User: The HSA domain of the Saccharomyces cerevisiae helicase SWR1 presents a helix on which exposed hydrophobic side chains alternate with charged ones. How can a minibinder cover the first kind while accommodating the second?

Target: ISYFYKQQDLQIHTDHLINQGIHMSKLFRSSTKARIARAKKVSQMIEQHFKHVAGAEERKAKEEERHKKSLAR

Starting binder: MSDLEKAQLAVAVINKNRQILDSVEKRSANGEMSIDEIIDELESVAKSSSPAIRTADKYIDDNKGEAAEEIKKIRREFLERLRKFANSFLAALQ

Here is the predicted structure of the unmutated complex.
Amino acid sequence: ISYFYKQQDLQIHTDHLINQGIHMSKLFRSSTKARIARAKKVSQMIEQHFKHVAGAEERKAKEEERHKKSLAR
Amino acid sequence: MSDLEKAQLAVAVINKNRQILDSVEKRSANGEMSIDEIIDELESVAKSSSPAIRTADKYIDDNKGEAAEEIKKIRREFLERLRKFANSFLAALQ
Repeated sequence: ISYFYKQQDLQIHTDHLINQGIHMSKLFRSSTKARIARAKKVSQMIEQHFKHVAGAEERKAKEEERHKKSLAR
Repeated sequence: MSDLEKAQLAVAVINKNRQILDSVEKRSANGEMSIDEIIDELESVAKSSSPAIRTADKYIDDNKGEAAEEIKKIRREFLERLRKFANSFLAALQ
């Protein structure tokens, strides 16, 4: 119940931001290269966080596979 | 401090940062934030989340059970939302 309500709110809010983003794109076309470069660096940091989590999940899956093989012996 | 207590503190940081992201999403949509303010907040959230995510991942690596599964969900959902907003914002700047 709480999870379903939260997801629906996030989708509606995200859709609003996408529409606002199109409007903001018209306003942001005059944005400086420095602002764009800074925003790119922040986005890259966020992507690295996501990759770190994916890597941690892969390491755990491999450890569990090794453990199962050890027990099967 | 116990490993669970460390993980609980890490989750508290992640949840605080999720609330900040909720506020940024609302305020930016209402025109209440400048471009520089949005960049500053996203950078602050991304930087402060790094040690919390590393602590959460250590607990997940070392533990099995309901707590570890909840932590996996909380940190993954947070990062997905942060990534989605940052990508939308970057696209709007370009």

Advisor: The starting binder, our initial parent sequence, lays its second and third helices along that surface. Every structure and outcome here is predicted by computation, and none is measured. Residues are the binder's unless I assign them to the target.

User: What does R18D+D57H+L93F do?

Advisor: R18 in helix 1 has no steady contact, D57 in helix 2 hydrogen-bonds to target H52, and L93 in helix 3 grazes target R35, I36 and A39. The mutant scores far below the parent sequence. It has no reliable docked structure, so contacts cannot explain the drop.

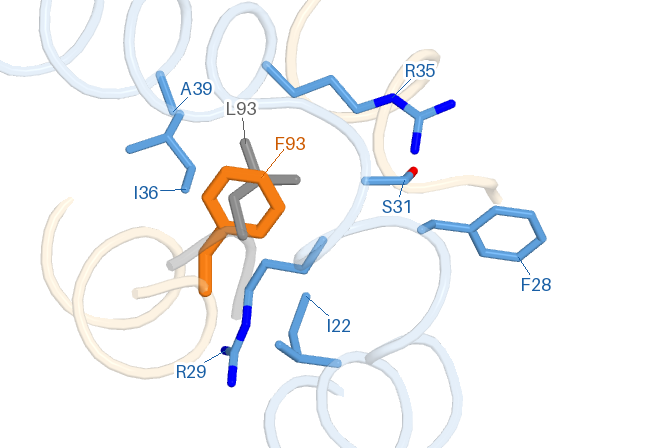
L93F near target R35, I36 and A39, with the old side chain gray, the new one orange and target residues blue. Only one of the repeated predictions is pictured each time, with dashes for its possible hydrogen bonds; some don't hold up in repeat predictions, and the text doesn't count them.

User: And N15R+I35S+R76D?

Advisor: N15 in helix 1 has no regular partner, I35 in helix 2 rests against target R35, and R76 in helix 3 touches target F50 and pairs with target E57. Predicted affinity is about unchanged, so the parent sequence stays. S35 and D76 contribute little contact, but the binder shifts to reach target Y3 and F4, which may compensate.

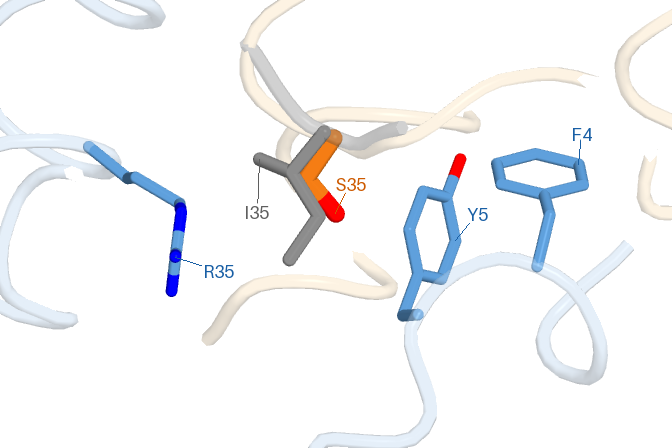
I35S with target F4, Y5 and R35, the old binder overlaid on the new pose.

User: What about D61E+K64D?

Advisor: D61 in helix 2 only brushes target K60, and K64 in the following loop has no steady contact. Predicted affinity increases greatly, and this mutant becomes the parent sequence. In a shifted pose, E61 touches target A56 and forms a salt bridge with target R59, while D64 pairs with target K60 despite lying near target E64. The acids probably complement this basic patch, though neither is tested alone.

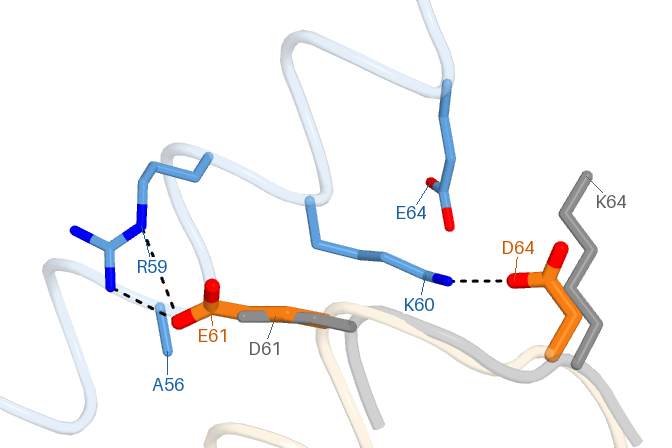
D61E+K64D with target A56, R59, K60 and E64.

User: How does I35Q+D57W+E80M fare?

Advisor: I35 touches target R35, D57 now lies against target V53 and A56, and E80 in helix 3 meets target F50. The combination is predicted to destabilize the complex severely. All three positions keep their partners, but the binder moves and loses two backbone hydrogen bonds to target K60. Bulky W57, which also reaches target H52, may displace that end.

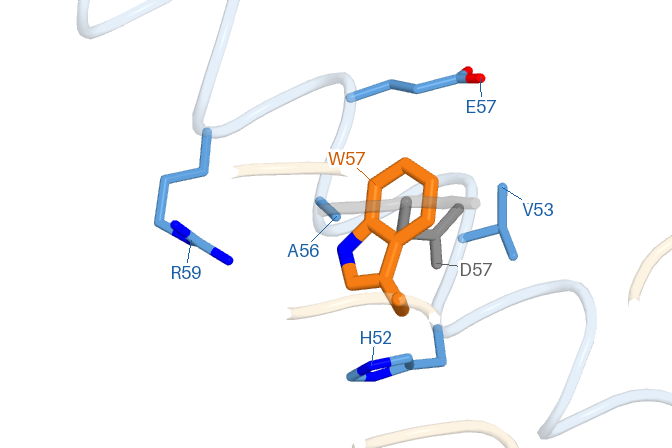
D57W among target H52, V53, A56, E57 and R59.

User: And N87H alone?

Advisor: N87 in helix 3 now just skims target S43. The mutant scores slightly below the parent sequence. Histidine finds no lasting partner, and the pose shifts, adding hydrogen bonds near the target's N-terminus. These contacts do not explain the small loss.

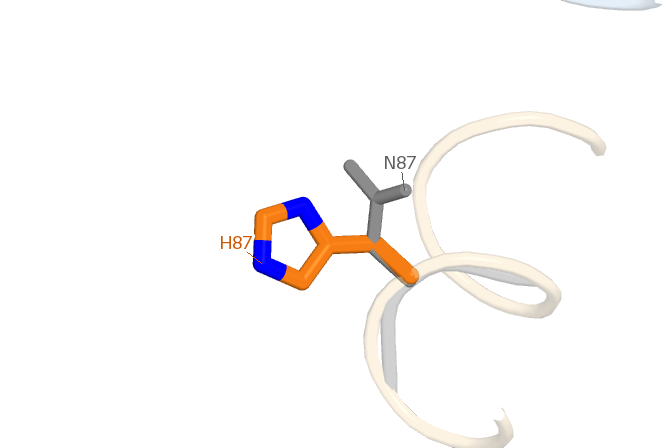
N87H with the old binder overlaid on the new pose and no target residue near enough to draw.

User: What happens with I39R+L42I+D57L?

Advisor: Along helix 2, I39 lies against target R35 and R38, L42 grazes target V42, and D57 meets target V53 and A56. Predicted affinity decreases sharply, and no dependable pose emerges. An arginine beside two target arginines could be repelled, although the other substitutions may contribute.

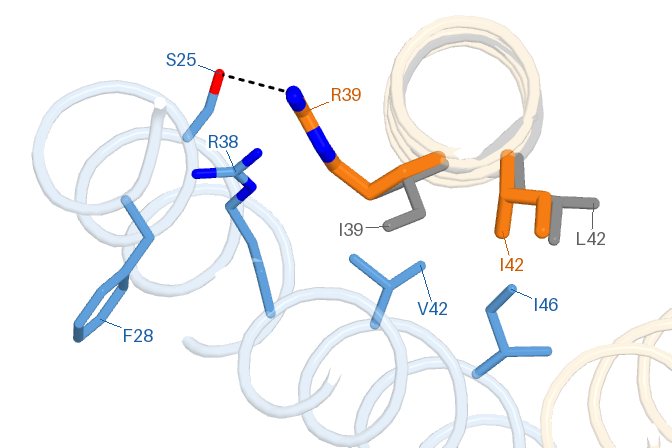
I39R+L42I with target R38, V42 and I46, the old binder overlaid on the new pose.

User: D64I+R83M?

Advisor: D64 pairs with target K60, while R83 in helix 3 pairs with target E47 and leans on target F50. This mutant scores below the parent sequence. The pose shifts, I64 hardly reaches target K60, and M83 contacts target I46 and F50. Hydrophobic contact apparently fails to replace the two salt bridges.

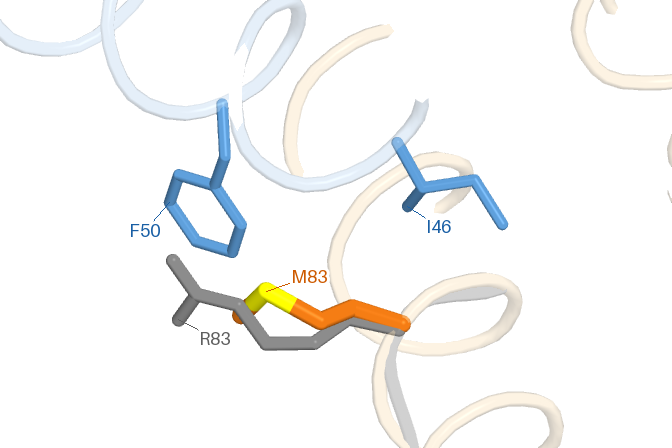
R83M with target I46 and F50, the old binder overlaid on the new pose.

User: What about L82W+R83I?

Advisor: L82 in helix 3 sits against target I46, and R83 engages target E47 and F50. The pair is predicted to destabilize the complex greatly. W82 spreads over target V42, S43 and I46, and I83 keeps only target F50. The binder shifts, losing helix 2 contacts with target M45, H49 and H52. Crowding and the missing salt bridge are both plausible causes.

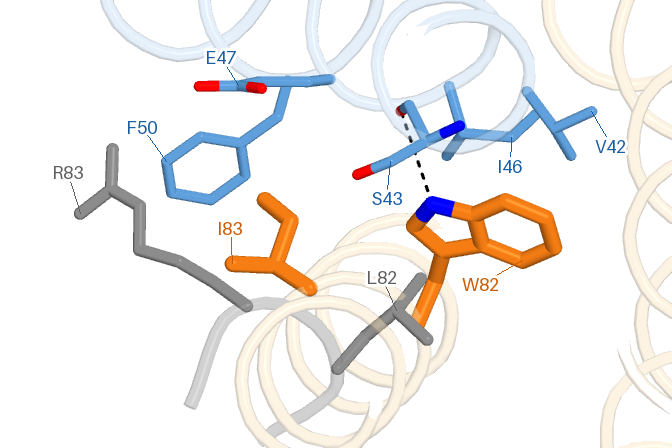
L82W+R83I with target V42, S43, I46, E47 and F50.

User: And N63D+R76L+L93Q?

Advisor: The loop backbone at N63 hydrogen-bonds to target K60, R76 pairs with target E57, and L93 covers target I36. Predicted affinity decreases. D63 preserves the backbone bond, but L76 loses the salt bridge and Q93 scarcely meets target I36. Since an earlier mutant tolerates losing R76, the polar residue at 93 is a reasonable suspect.

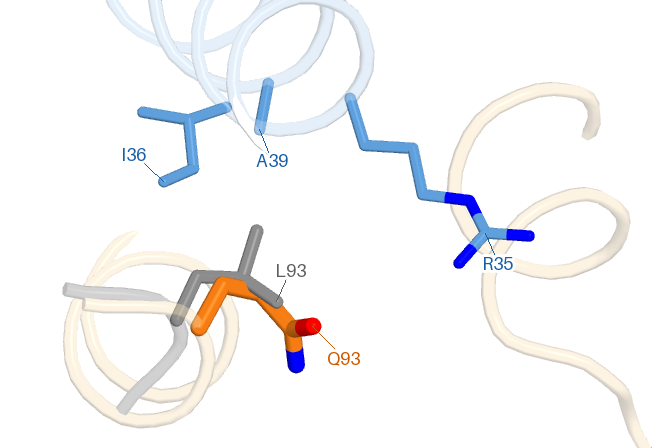
L93Q beside target R35, I36 and A39.

User: What does E80I do?

Advisor: E80 lies against target F50. The substitution is predicted to stabilize the complex slightly and joins the parent sequence. I80 keeps that contact, and R83 gains one with target I46. A branched hydrocarbon probably suits the aromatic ring better than a carboxylate does.

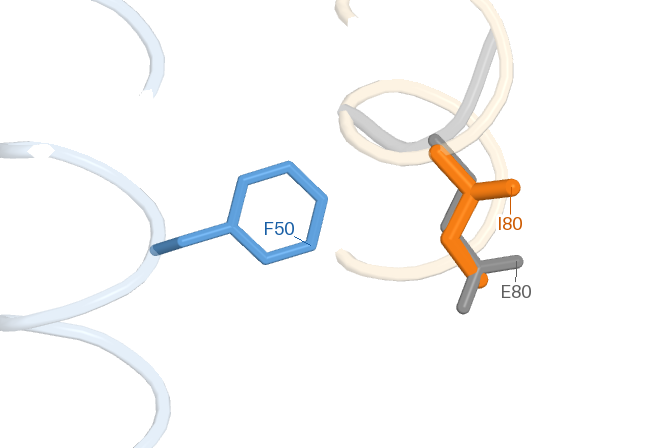
E80I beside target F50.

User: And R75E?

Advisor: R75 in helix 3 touches target V53 and forms a salt bridge with target E57. The mutant scores about level with the parent sequence and is not kept. E75 only grazes target V53, so the bridge seems dispensable, unless new contacts near the target's N-terminus offset its loss.

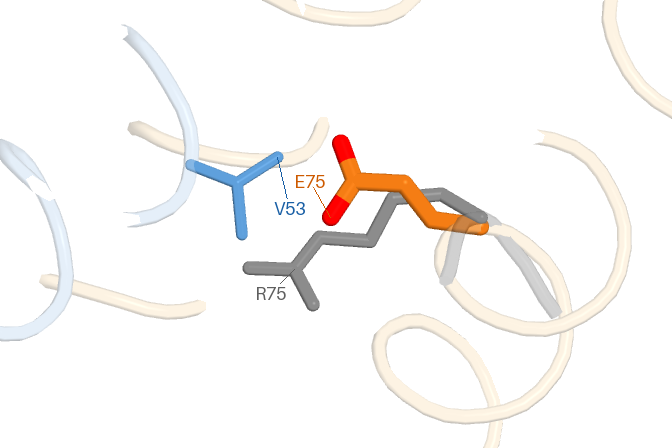
R75E with target V53, the old binder overlaid on the new pose.

User: How about K47V+I80M?

Advisor: K47 in helix 2 rests on target M45, and I80 on target F50. Predicted affinity decreases. Both replacements keep those partners, yet contacts with target H52 and I36 disappear elsewhere. Side-chain shape may matter beyond hydrophobicity, but the two effects cannot be separated.

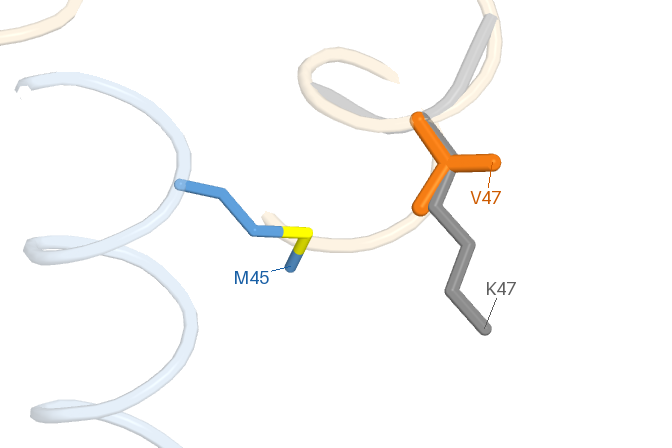
K47V with target M45, the old binder overlaid on the new pose.

User: E61V+R76D?

Advisor: E61 touches target A56 and pairs with target R59, while R76 pairs with target E57. Predicted affinity holds roughly steady, and the parent sequence stays. V61 lies against target A56 and K60. D76 puts a like charge near target E57, but K72 takes over that salt bridge, perhaps cushioning the change.

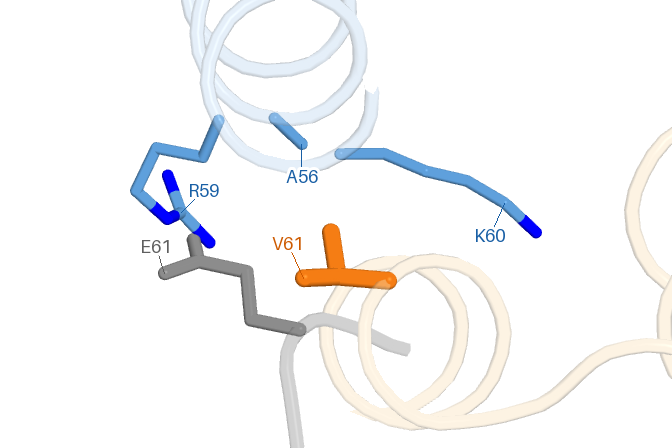
E61V with target A56, R59 and K60.

User: What about S50G+D64P?

Advisor: S50 in helix 2 brushes target H49, and D64 pairs with target K60. The mutant is predicted to destabilize the complex. G50 makes a backbone hydrogen bond to target H49, but P64 has no steady partner, and positions 57 and 61 lose contact with target A56. As with D64I, losing the acid is a likely cause, and proline may also distort the loop.

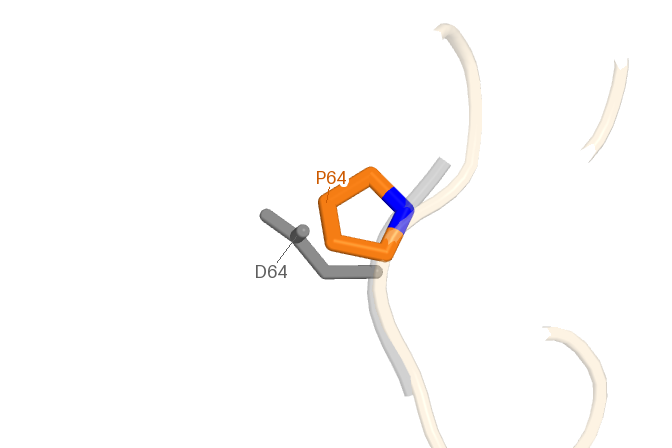
D64P with the old binder overlaid on the new pose and no target residue within drawing range.

User: And I35W+R76F+L90W?

Advisor: I35 meets target R35, R76 pairs with target E57, and L90 in helix 3 sits against target A39 and K40. This mutant scores far below the parent sequence. W35 keeps its partner, F76 trades the salt bridge for target F50, and W90 adds target I36. The contacts offer no clear explanation, though three large rings may fit poorly.

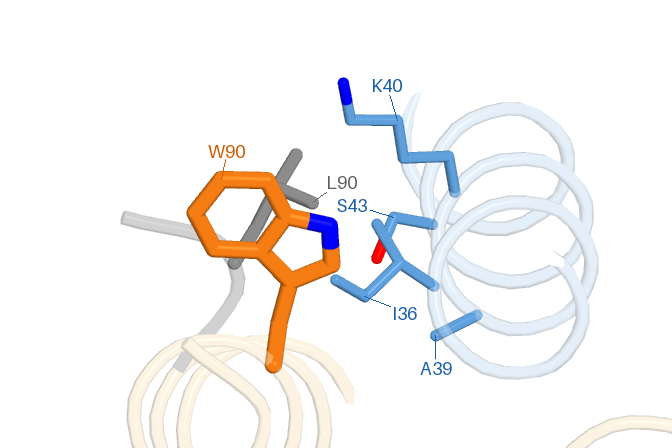
L90W with target I36, A39, K40 and S43.

User: What does D22I+S50G+D57T do?

Advisor: D22 in helix 1 has no steady contact, S50 grazes target H49, and D57 lies against target V53 and A56. Predicted affinity increases, making this the parent sequence. I22 still lacks a partner and G50 remains marginal, while T57 meets target H52 in a shifted pose that loses the R76 salt bridge. Compact threonine may fit well here, or I22 may help the binder's own fold, but no substitution is isolated.

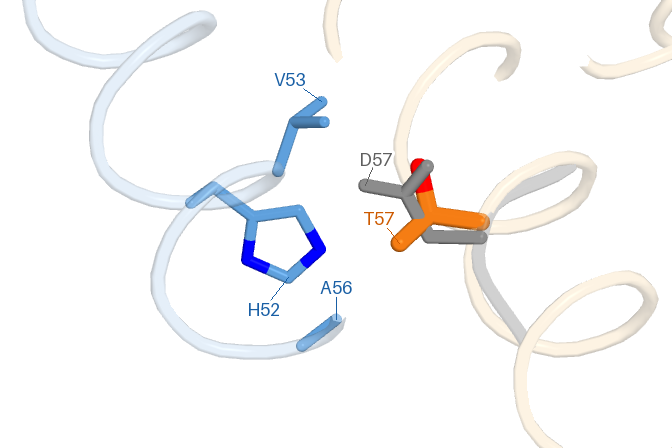
D57T with target H52, V53 and A56, the old binder overlaid on the new pose.

User: Which design is best overall?

Advisor: The one carrying D22I+S50G+D57T+D61E+K64D+E80I, which scores far above the start and has a confidently predicted interface.

Its sequence: MSDLEKAQLAVAVINKNRQILISVEKRSANGEMSIDEIIDELESVAKSSGPAIRTATKYIEDNDGEAAEEIKKIRREFLIRLRKFANSFLAALQ

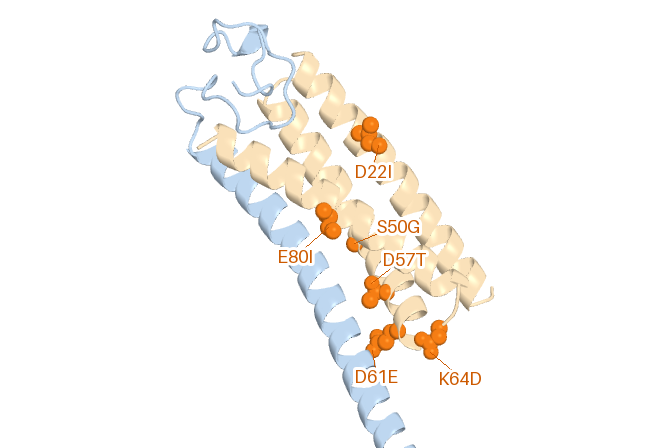
The whole final complex, with the target pale blue, the binder pale orange and side chains that differ from the start as orange spheres.

User: So what does this target want from a binder?

Advisor: The predictions favor a hydrophobic strip bordered by complementary charges. Medium-sized aliphatic residues L79, I80, L82, L90 and L93 cover target F50, I46, A39 and I36. Along the edges, D36, D40 and E43 pair with target R35 and R38, and R83 with target E47, although those three acids are never varied. The largest predicted gain comes with acids at 61 and 64 facing target R59 and K60. Of these, D64 appears harder to replace, while the bridges from R75 and R76 look individually expendable.

The predictions also favor a compact polar residue at 57. They argue against tryptophan at 57, 82 or 90, a positive charge at 39, and removing D64 or R83, though each warning rests on mutants with several substitutions.